The site presented by this bacterial YCII-related domain-containing protein is a chemical mixture. Methionine, tryptophan, valine, isoleucine and proline offer greasy surface, while lysines and glutamates sit right beside them. A binder has to cover the first group without stranding the charges of the second.

The target sequence: MAKFLLVFKGGDPTPETKVTHMEEWKTWIQGLTNEGKYESGMPFAEEQKKVQGPENHVSSIIDGAGGYMVVNLDSFNEALDIARSAPHQHNGGYTEVYSLMEADSKPQQAFQQPSSQ

The starting design, a 68-residue minibinder: NDGLTTAQKIEQAKSNYRKVQRFLAEAEASPDDSPGNAFLIADYKLVLRMLERRLRELRALKRREDGQ

The predicted pose of the binder on its target:
């Protein structure tokens, strides 16, 4: 299995749909957990800022995130399929999907990594 | 929300608040200590804070409407 980061953006529910949206998230997370695919995740609190440039200028994030999740899956295509099923997708939301690098657990294999040099 | 009065929006927000309180209580009482349940607990607490803010805003609006 490999690790993938999902970052959830947009797709905010209306006051009328908020509870149903929460039920969809519950079912979805429980399904991933029951399949042994869910590793970690949290919704984001309201404070989100960008720190940028040589002077460390602080500014607002234009396209801020609602939360994140780390999942263990067999492939990047499976990660895309999981992202397609995320509840906020139904409300015009989107998900950024990133493959995570695996920590090196075998020193001799680390010296054989062609991309590092 | 189209066509709802401010009083009706207040009642809707209160109903939603009670529903989310039940979800939080169930999640906190569950023997499930997985990271997935931790995510849900955090999300429910966030939603409760947002509904509290919305209720404050709606009640302030209602007071202005009643004073007009």
């Amino acid at each position: 299995m490999a690790k993938f980061l999902l970052v959830f953006k947009g797709g905010d529910p209306t006051p009328e749909t908020k509870v149903t949206h929460m039920e969809e998230w519950k079912t979805w997370i429980q399904g991933l957990t029951n399949e042994g695919k869910y590793e970690s995740g949290m919704p984001f609190a309201e404070e989100q800022k960008k720190v940028q440039g040589p002077e460390n200028h602080v500014s607002s994030i234009i396209d801020g995130a609602g939360g994140y999740m780390v999942v263990n899956l067999d492939s990047f295509n499976e990660a895309l399929d999981i992202a397609r099923s995320a509840p906020h997708q139904h409300n015009g939301g989107y998900t950024e999907v990133y493959s995570l690098m695996e920590a090196d657990s075998k020193p001799q294999q680390a010296f054989q990594q062609p991309s590092s040099q | 929300n189209d066509g709802l009065t401010t009083a009706q929006k207040i009642e809707q927000a209160k109903s939603n608040y009670r529903k989310v309180q039940r979800f939080l209580a169930e999640a906190e009482a569950s023997p499930d200590d997985s990271p997935g349940n931790a995510f849900l607990i955090a999300d429910y607490k966030l939603v409760l804070r947002m509904l509290e803010r919305r209720l404050r805003e709606l009640r302030a609006l209602k007071r202005r409407e009643d004073g007009q």

All structures and binding outcomes here are computed rather than measured.

The binder meets the target with two helices. Each step makes substitutions in the template, the best design so far, and is compared with it. Substitutions always refer to the binder.

## Step 1: Lys19Ile + Phe23Arg

Here is the call for Lys19Ile + Phe23Arg: predicted binding is down. Both positions are on the first helix. In the template, Lys19 only grazes the target's Val19, while Phe23 lies against its Val19, Met22 and Glu23. The variant has no reliable pose, so its contacts are unknown. Trading a ring for a charge beside nonpolar residues may be costly, but either substitution could be responsible. The template stays.

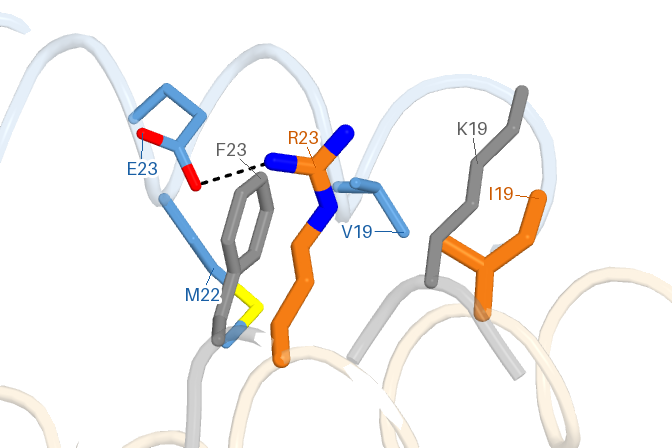
Phe23Arg and Lys19Ile near target Val19, Met22 and Glu23, with old side chains in gray, new ones in orange and target residues in blue. Only one of the repeated predictions is pictured each time, with dashes for its possible hydrogen bonds; the text goes by what most predictions agree on, which may be fewer bonds.

## Step 2: Gly36Ala + Arg53Trp

Scoring Gly36Ala + Arg53Trp suggests essentially unchanged binding. On the second helix, the new methyl at 36 rests on the target's Tyr38, which the binder's Pro35 stops touching. Trp53 gives up arginine's salt bridge to target Glu46 and finds no lasting partner. Elsewhere, binder Lys19 gains a salt bridge to target Glu23. Gains and losses may cancel, and neither substitution is kept.

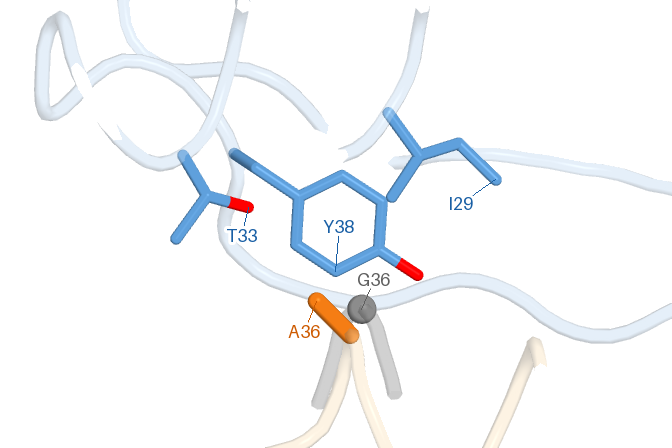
Gly36Ala beside target Ile29, Thr33 and Tyr38.

## Step 3: Asn16Asp + Ala42Asn

The binder with Asn16Asp + Ala42Asn is a weaker predicted hit than the template. Asn16, on the first helix, hydrogen-bonds to the backbone of target Pro15 and touches target Val19. Ala42, on the second, sits against target Pro43. Aspartate lacks asparagine's side-chain hydrogen-bond donor, and asparagine is larger and more polar than alanine. Without a trustworthy pose, we cannot tell which matters. Both are dropped.

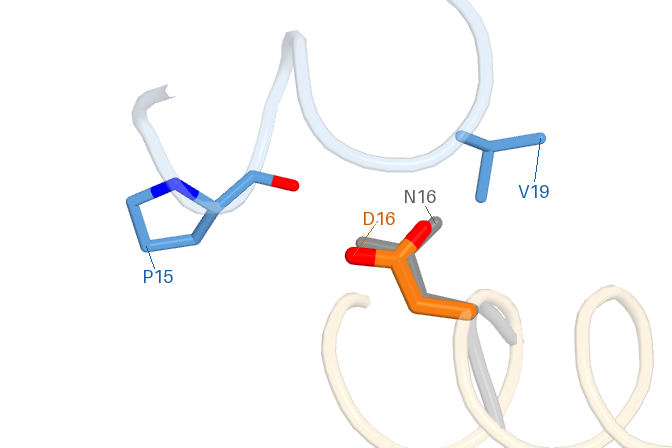
Asn16Asp near target Pro15 and Val19, with the variant laid onto the earlier design's pose.

## Step 4: Leu4Ala + Tyr44Met

According to the prediction, the Leu4Ala + Tyr44Met variant binds about as well as the template. Position 4 is in a loop and has no persistent target contact in either form. On the second helix, Tyr44 leans on target Met22, which methionine only brushes. That particular contact seems able to loosen at little cost. The template is unchanged.

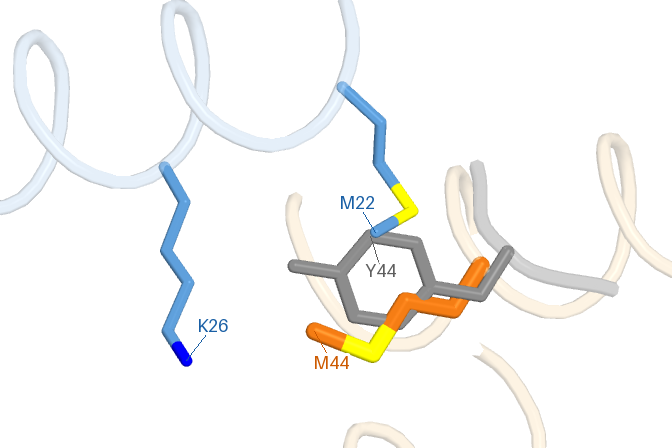
Tyr44Met near target Met22 and Lys26.

## Step 5: Asn16Ala + Phe39Trp

Asn16Ala + Phe39Trp: a better binder, by prediction. Ala16 loses the backbone hydrogen bond but still touches target Val19. On the second helix, Phe39 covers the target's Ile29, Gly41, Met42 and Pro43, and the larger tryptophan also reaches Trp25. Binder Asp43 now meets target Pro43, and binder Met50 meets target Pro15 and Lys18. Broader packing may explain the gain, though neither substitution can claim it alone. Both enter the template.

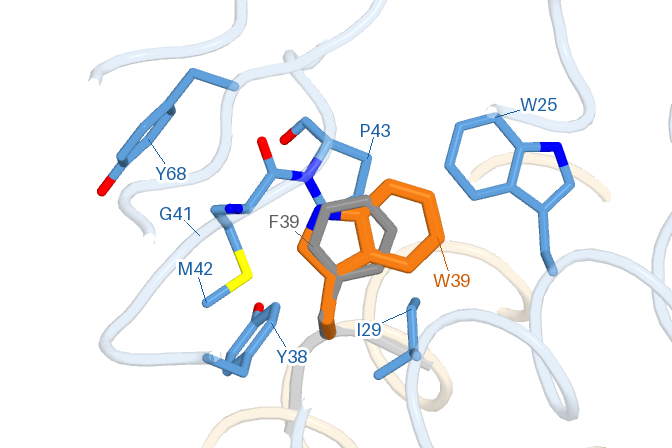
Phe39Trp among target Trp25, Ile29, Gly41, Met42 and Pro43.

## Step 6: Ala13Ser + Trp39Phe

Here is the call for Ala13Ser + Trp39Phe: predicted binding is up. Ala13, on the first helix, hardly reaches target Glu16, whereas serine's hydroxyl forms a hydrogen bond with it. Phe39 lets go of target Trp25 but keeps the rest of its patch. Since designs have now improved with the swap at 39 running in either direction, both rings appear acceptable there. This variant becomes the template.

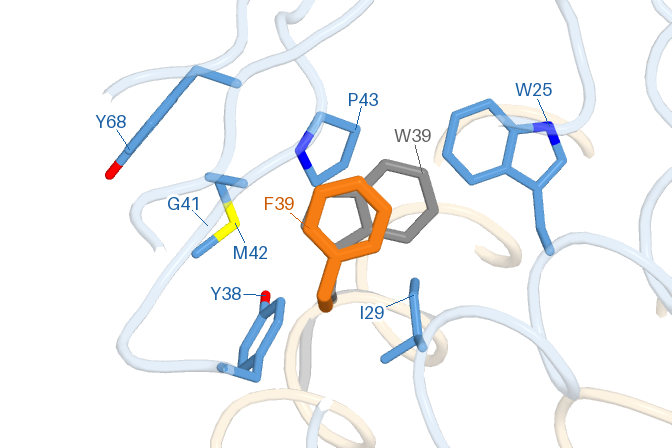
Trp39Phe among target Trp25, Ile29, Gly41, Met42 and Pro43.

## Step 7: Ser34Ala + Met50Gln

Scoring Ser34Ala + Met50Gln suggests little change in binding. Loop position 34 skims target Thr33 with either side chain. On the second helix, Gln50 keeps methionine's contact with target Pro15 but loses the one with Lys18. Glutamine is similar in length, which may be enough here despite its polar tip. Neither substitution is carried forward.

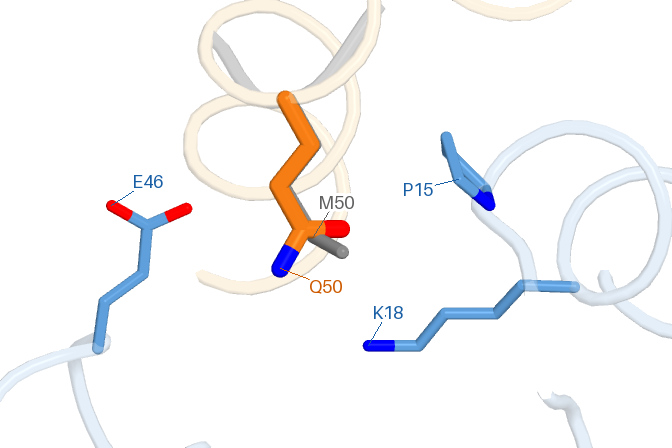
Met50Gln near target Pro15, Lys18 and Glu46.

## Step 8: Asp43Lys + Leu51Ala

The binder with Asp43Lys + Leu51Ala is predicted to be a much weaker hit than the template. Both positions are on the second helix. Asp43 forms a salt bridge with target Lys18 and touches Pro43; lysine instead lies along target Met22 and Trp25, bringing a like charge into Lys18's neighborhood. Leu51 covers target Pro15 and Glu16, which alanine no longer holds.

The first helix suffers too, as Ser13 loses its hydrogen bond and Ala16 and Lys19 lose packing. The charge reversal, the lost bulk or both could be at fault. The template stays.

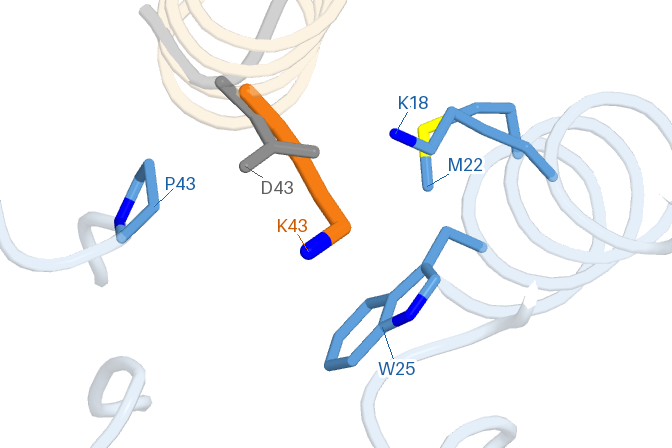
Asp43Lys among target Lys18, Met22, Trp25 and Pro43.

## Step 9: Gln12Asp + Leu51Lys

According to the prediction, the Gln12Asp + Leu51Lys variant binds far worse than the template. Gln12, on the first helix, has only a glancing contact with target Glu16, and aspartate has none that lasts. Lys51 loses leucine's packing on target Pro15 and Glu16 without pairing with the glutamate. The same first-helix contacts disappear as in step 8.

Both variants remove Leu51, which suggests that its nonpolar bulk helps seat this end of the binder, although neither tests it alone. Both substitutions are discarded.

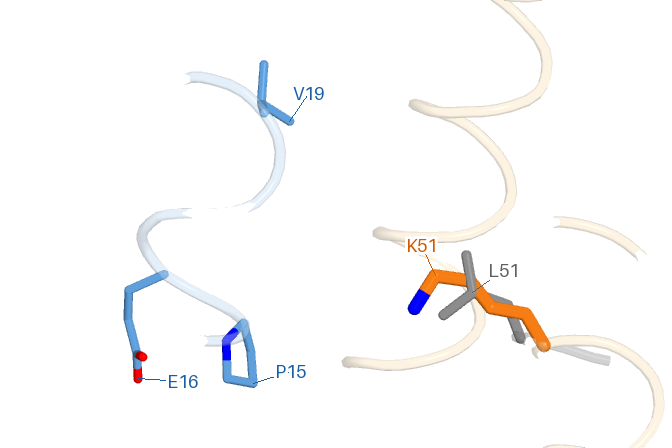
Leu51Lys near target Pro15, Glu16 and Val19.

## Step 10: Pro35Arg + Leu40Lys

Pro35Arg + Leu40Lys: a far worse binder, by prediction. Early in the template's second helix, Pro35 rests on target Tyr38, and Leu40 on target Lys26 and Ile29. The variant yields no dependable pose. Two positive charges replacing nonpolar contacts, one of them next to a target lysine, are a plausible cause. The template keeps its proline and leucine.

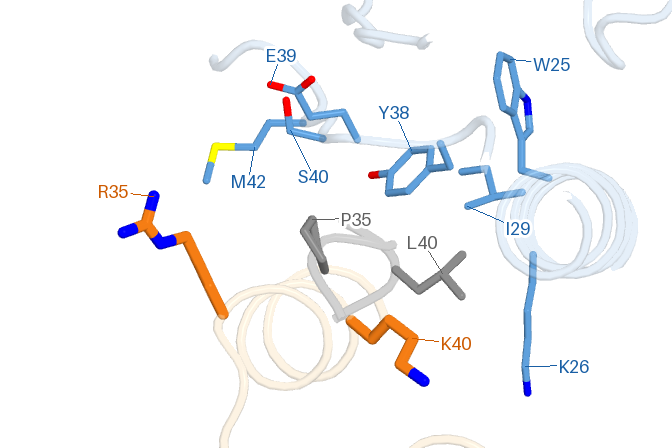
Leu40Lys and Pro35Arg near target Trp25, Lys26, Ile29 and Tyr38.

## Step 11: Val20Ile + Arg54Ser

Here is the call for Val20Ile + Arg54Ser: predicted binding is sharply down. On the first helix, Ile20 keeps valine's contact with target Met22 but loses Val19. On the second, Arg54 does two jobs, lying against target Pro15 and Glu16 while forming a salt bridge with the latter. Serine does neither, and the first-helix contacts lost in steps 8 and 9 vanish again.

Removing the arginine looks like the larger disturbance, but extra bulk at 20 may contribute. Neither substitution is kept.

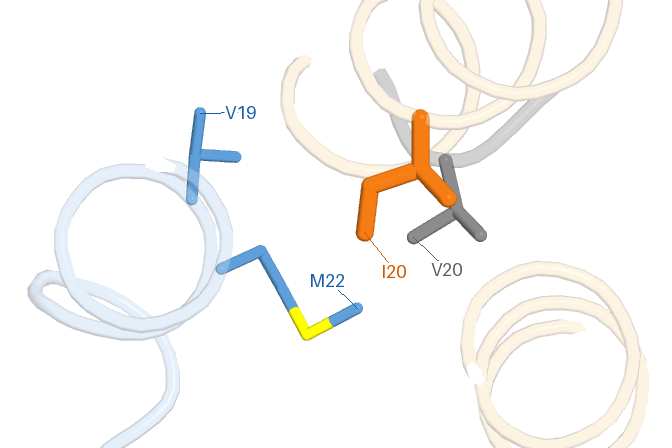
Val20Ile beside target Val19 and Met22.

## Step 12: Val20Ala + Asp43Phe

Scoring Val20Ala + Asp43Phe suggests better binding. Ala20 still touches target Met22, though no longer Val19. Phe43 gives up the salt bridge to target Lys18 and packs against that lysine and Trp25 instead. A lysine's stem is hydrocarbon, so it can partner a ring much as its tip partners an acid.

Nearby, binder Leu40 gains target Trp25 and binder Val47 gains Met22, consistent with a snugger nonpolar center. The pair enters the template, with the credit undivided.

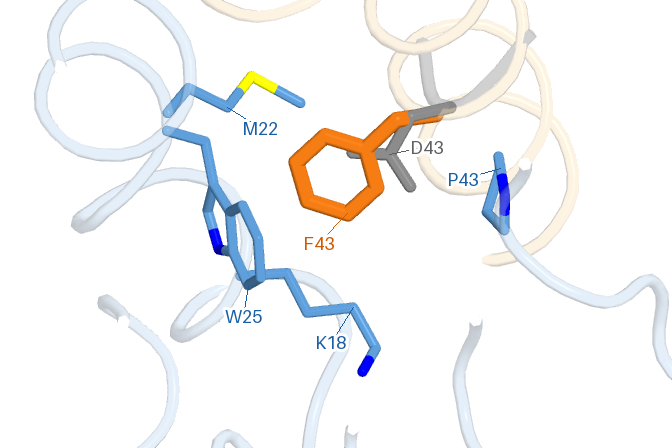
Asp43Phe among target Lys18, Met22, Trp25 and Pro43.

## Step 13: Ala16Asp

The binder with Ala16Asp is a stronger predicted hit than the template. Asp16 keeps the contact with target Val19 and loses the one with Glu16, and binder Ser13 loses its hydrogen bond. Meanwhile binder Phe39 gains target Trp25, and binder Lys19 and Phe43 gain Met22.

The aspartate's own contacts do not explain the improvement, though a small shift in seating might. Asp16 also appeared in step 3, so that setback may have come from Ala42Asn or from the different background. This time it is carried forward.

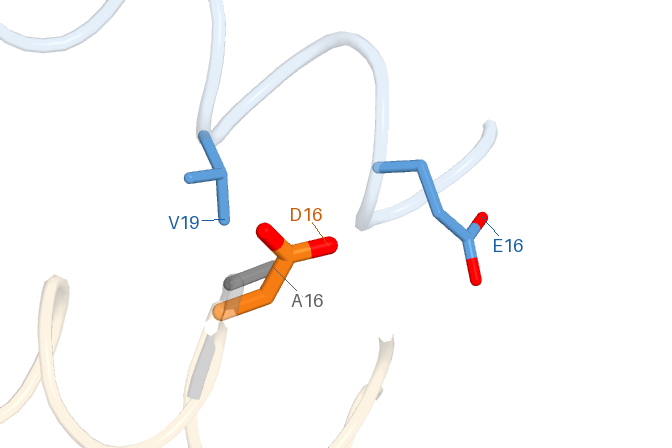
Ala16Asp near target Glu16 and Val19.

## Step 14: Phe43Asn

According to the prediction, the Phe43Asn variant binds worse than the template. Phe43 by now spans the target's Lys18, Met22, Trp25 and Pro43, whereas asparagine just grazes Pro43. This single substitution shows that the ring contributes in the model, most likely by filling a largely nonpolar space that a short amide leaves open. Phe43 stays.

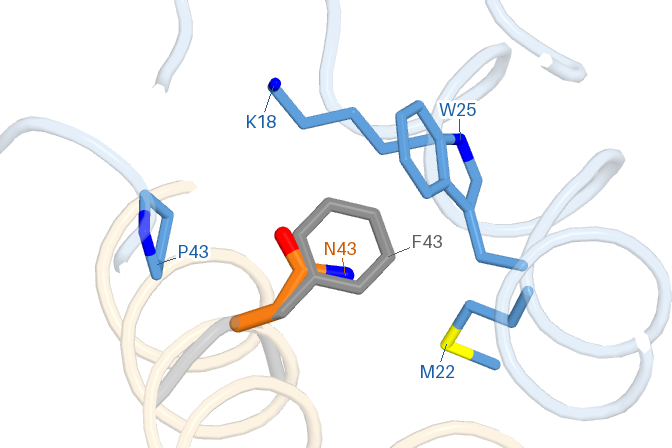
Phe43Asn among target Lys18, Met22, Trp25 and Pro43.

## Step 15: Phe39Leu + Tyr44Gln

Phe39Leu + Tyr44Gln: a much worse binder, by prediction. In the template, Phe39 covers the target's Trp25, Ile29, Gly41, Met42 and Pro43, and Tyr44 touches its Met22. The variant has no credible pose. Methionine was tolerated at 44 in step 4, so suspicion leans toward losing the broad ring at 39, but polar glutamine at 44 could also hurt. Both rings are retained.

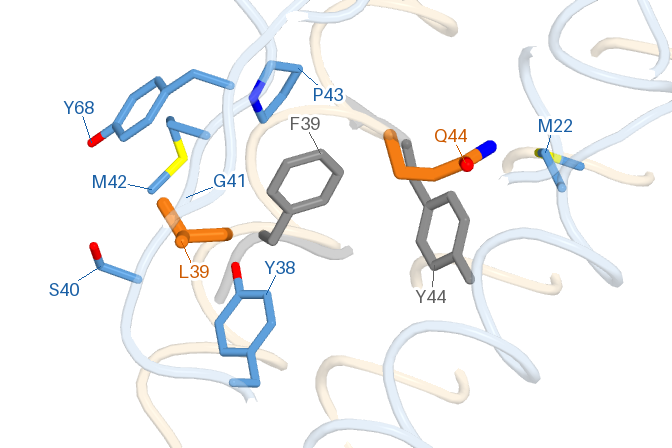
Phe39Leu and Tyr44Gln near target Met22, Gly41, Met42 and Pro43, with the variant laid onto the earlier design's pose.

## Step 16: Ala20Asp

Here is the call for Ala20Asp: predicted binding is down. Both side chains touch target Met22, so the contacts alone do not explain the drop. A carboxylate pressed against methionine probably sheds water without gaining a compensating partner. Ala20 stays.

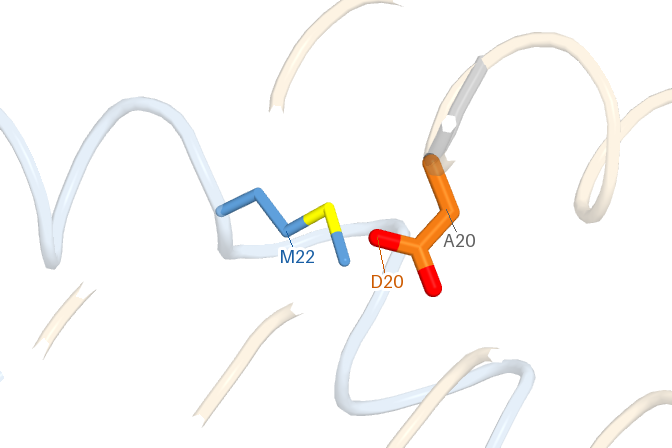
Ala20Asp beside target Met22.

## What this target wants

The best design is the one from step 13, which differs from the start by Ala13Ser + Asn16Asp + Val20Ala + Asp43Phe. It is predicted to bind far better than the starting design, and its interface is modelled with confidence.

Its sequence: NDGLTTAQKIEQSKSDYRKAQRFLAEAEASPDDSPGNAFLIAFYKLVLRMLERRLRELRALKRREDGQ

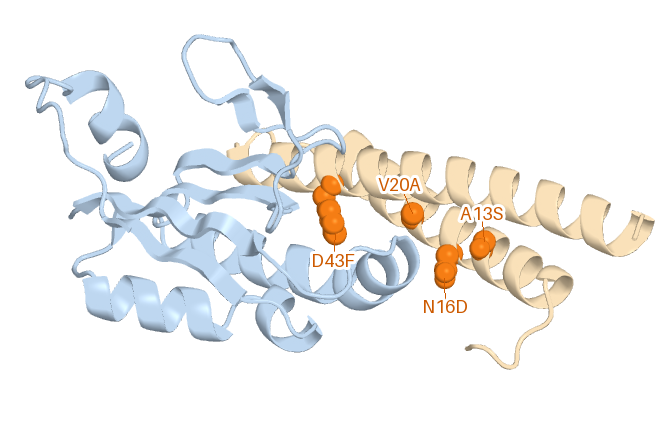
The final complex, with the target in pale blue, the binder in pale orange and the side chains that differ from the start as orange spheres.

The predictions favor a nonpolar center built on the binder's second helix. Position 39 suits an aromatic ring, phenylalanine or tryptophan, over the target's Ile29 and Gly41 to Pro43. Position 43 suits phenylalanine among target Lys18, Met22, Trp25 and Pro43. Around these sit binder Pro35, Leu40 and Ala42, with a small, uncharged Ala20 and the ring of Phe23 facing target Met22 from the first helix.

Near the target's Pro15 and Glu16, the predictions favor keeping binder Leu51 for packing and Arg54 for both packing and a salt bridge, although each was changed only alongside another residue. Aspartate is preferred to alanine at binder position 16, for unclear reasons. Positions 44, 50 and 53 appear more forgiving.

The clearest things to avoid are a short amide at 43 and an acid at 20. Paired substitutions also argue against positive charges at 23, 35, 40 and 43, a smaller side chain at 39, and loss of the leucine at 51 or arginine at 54.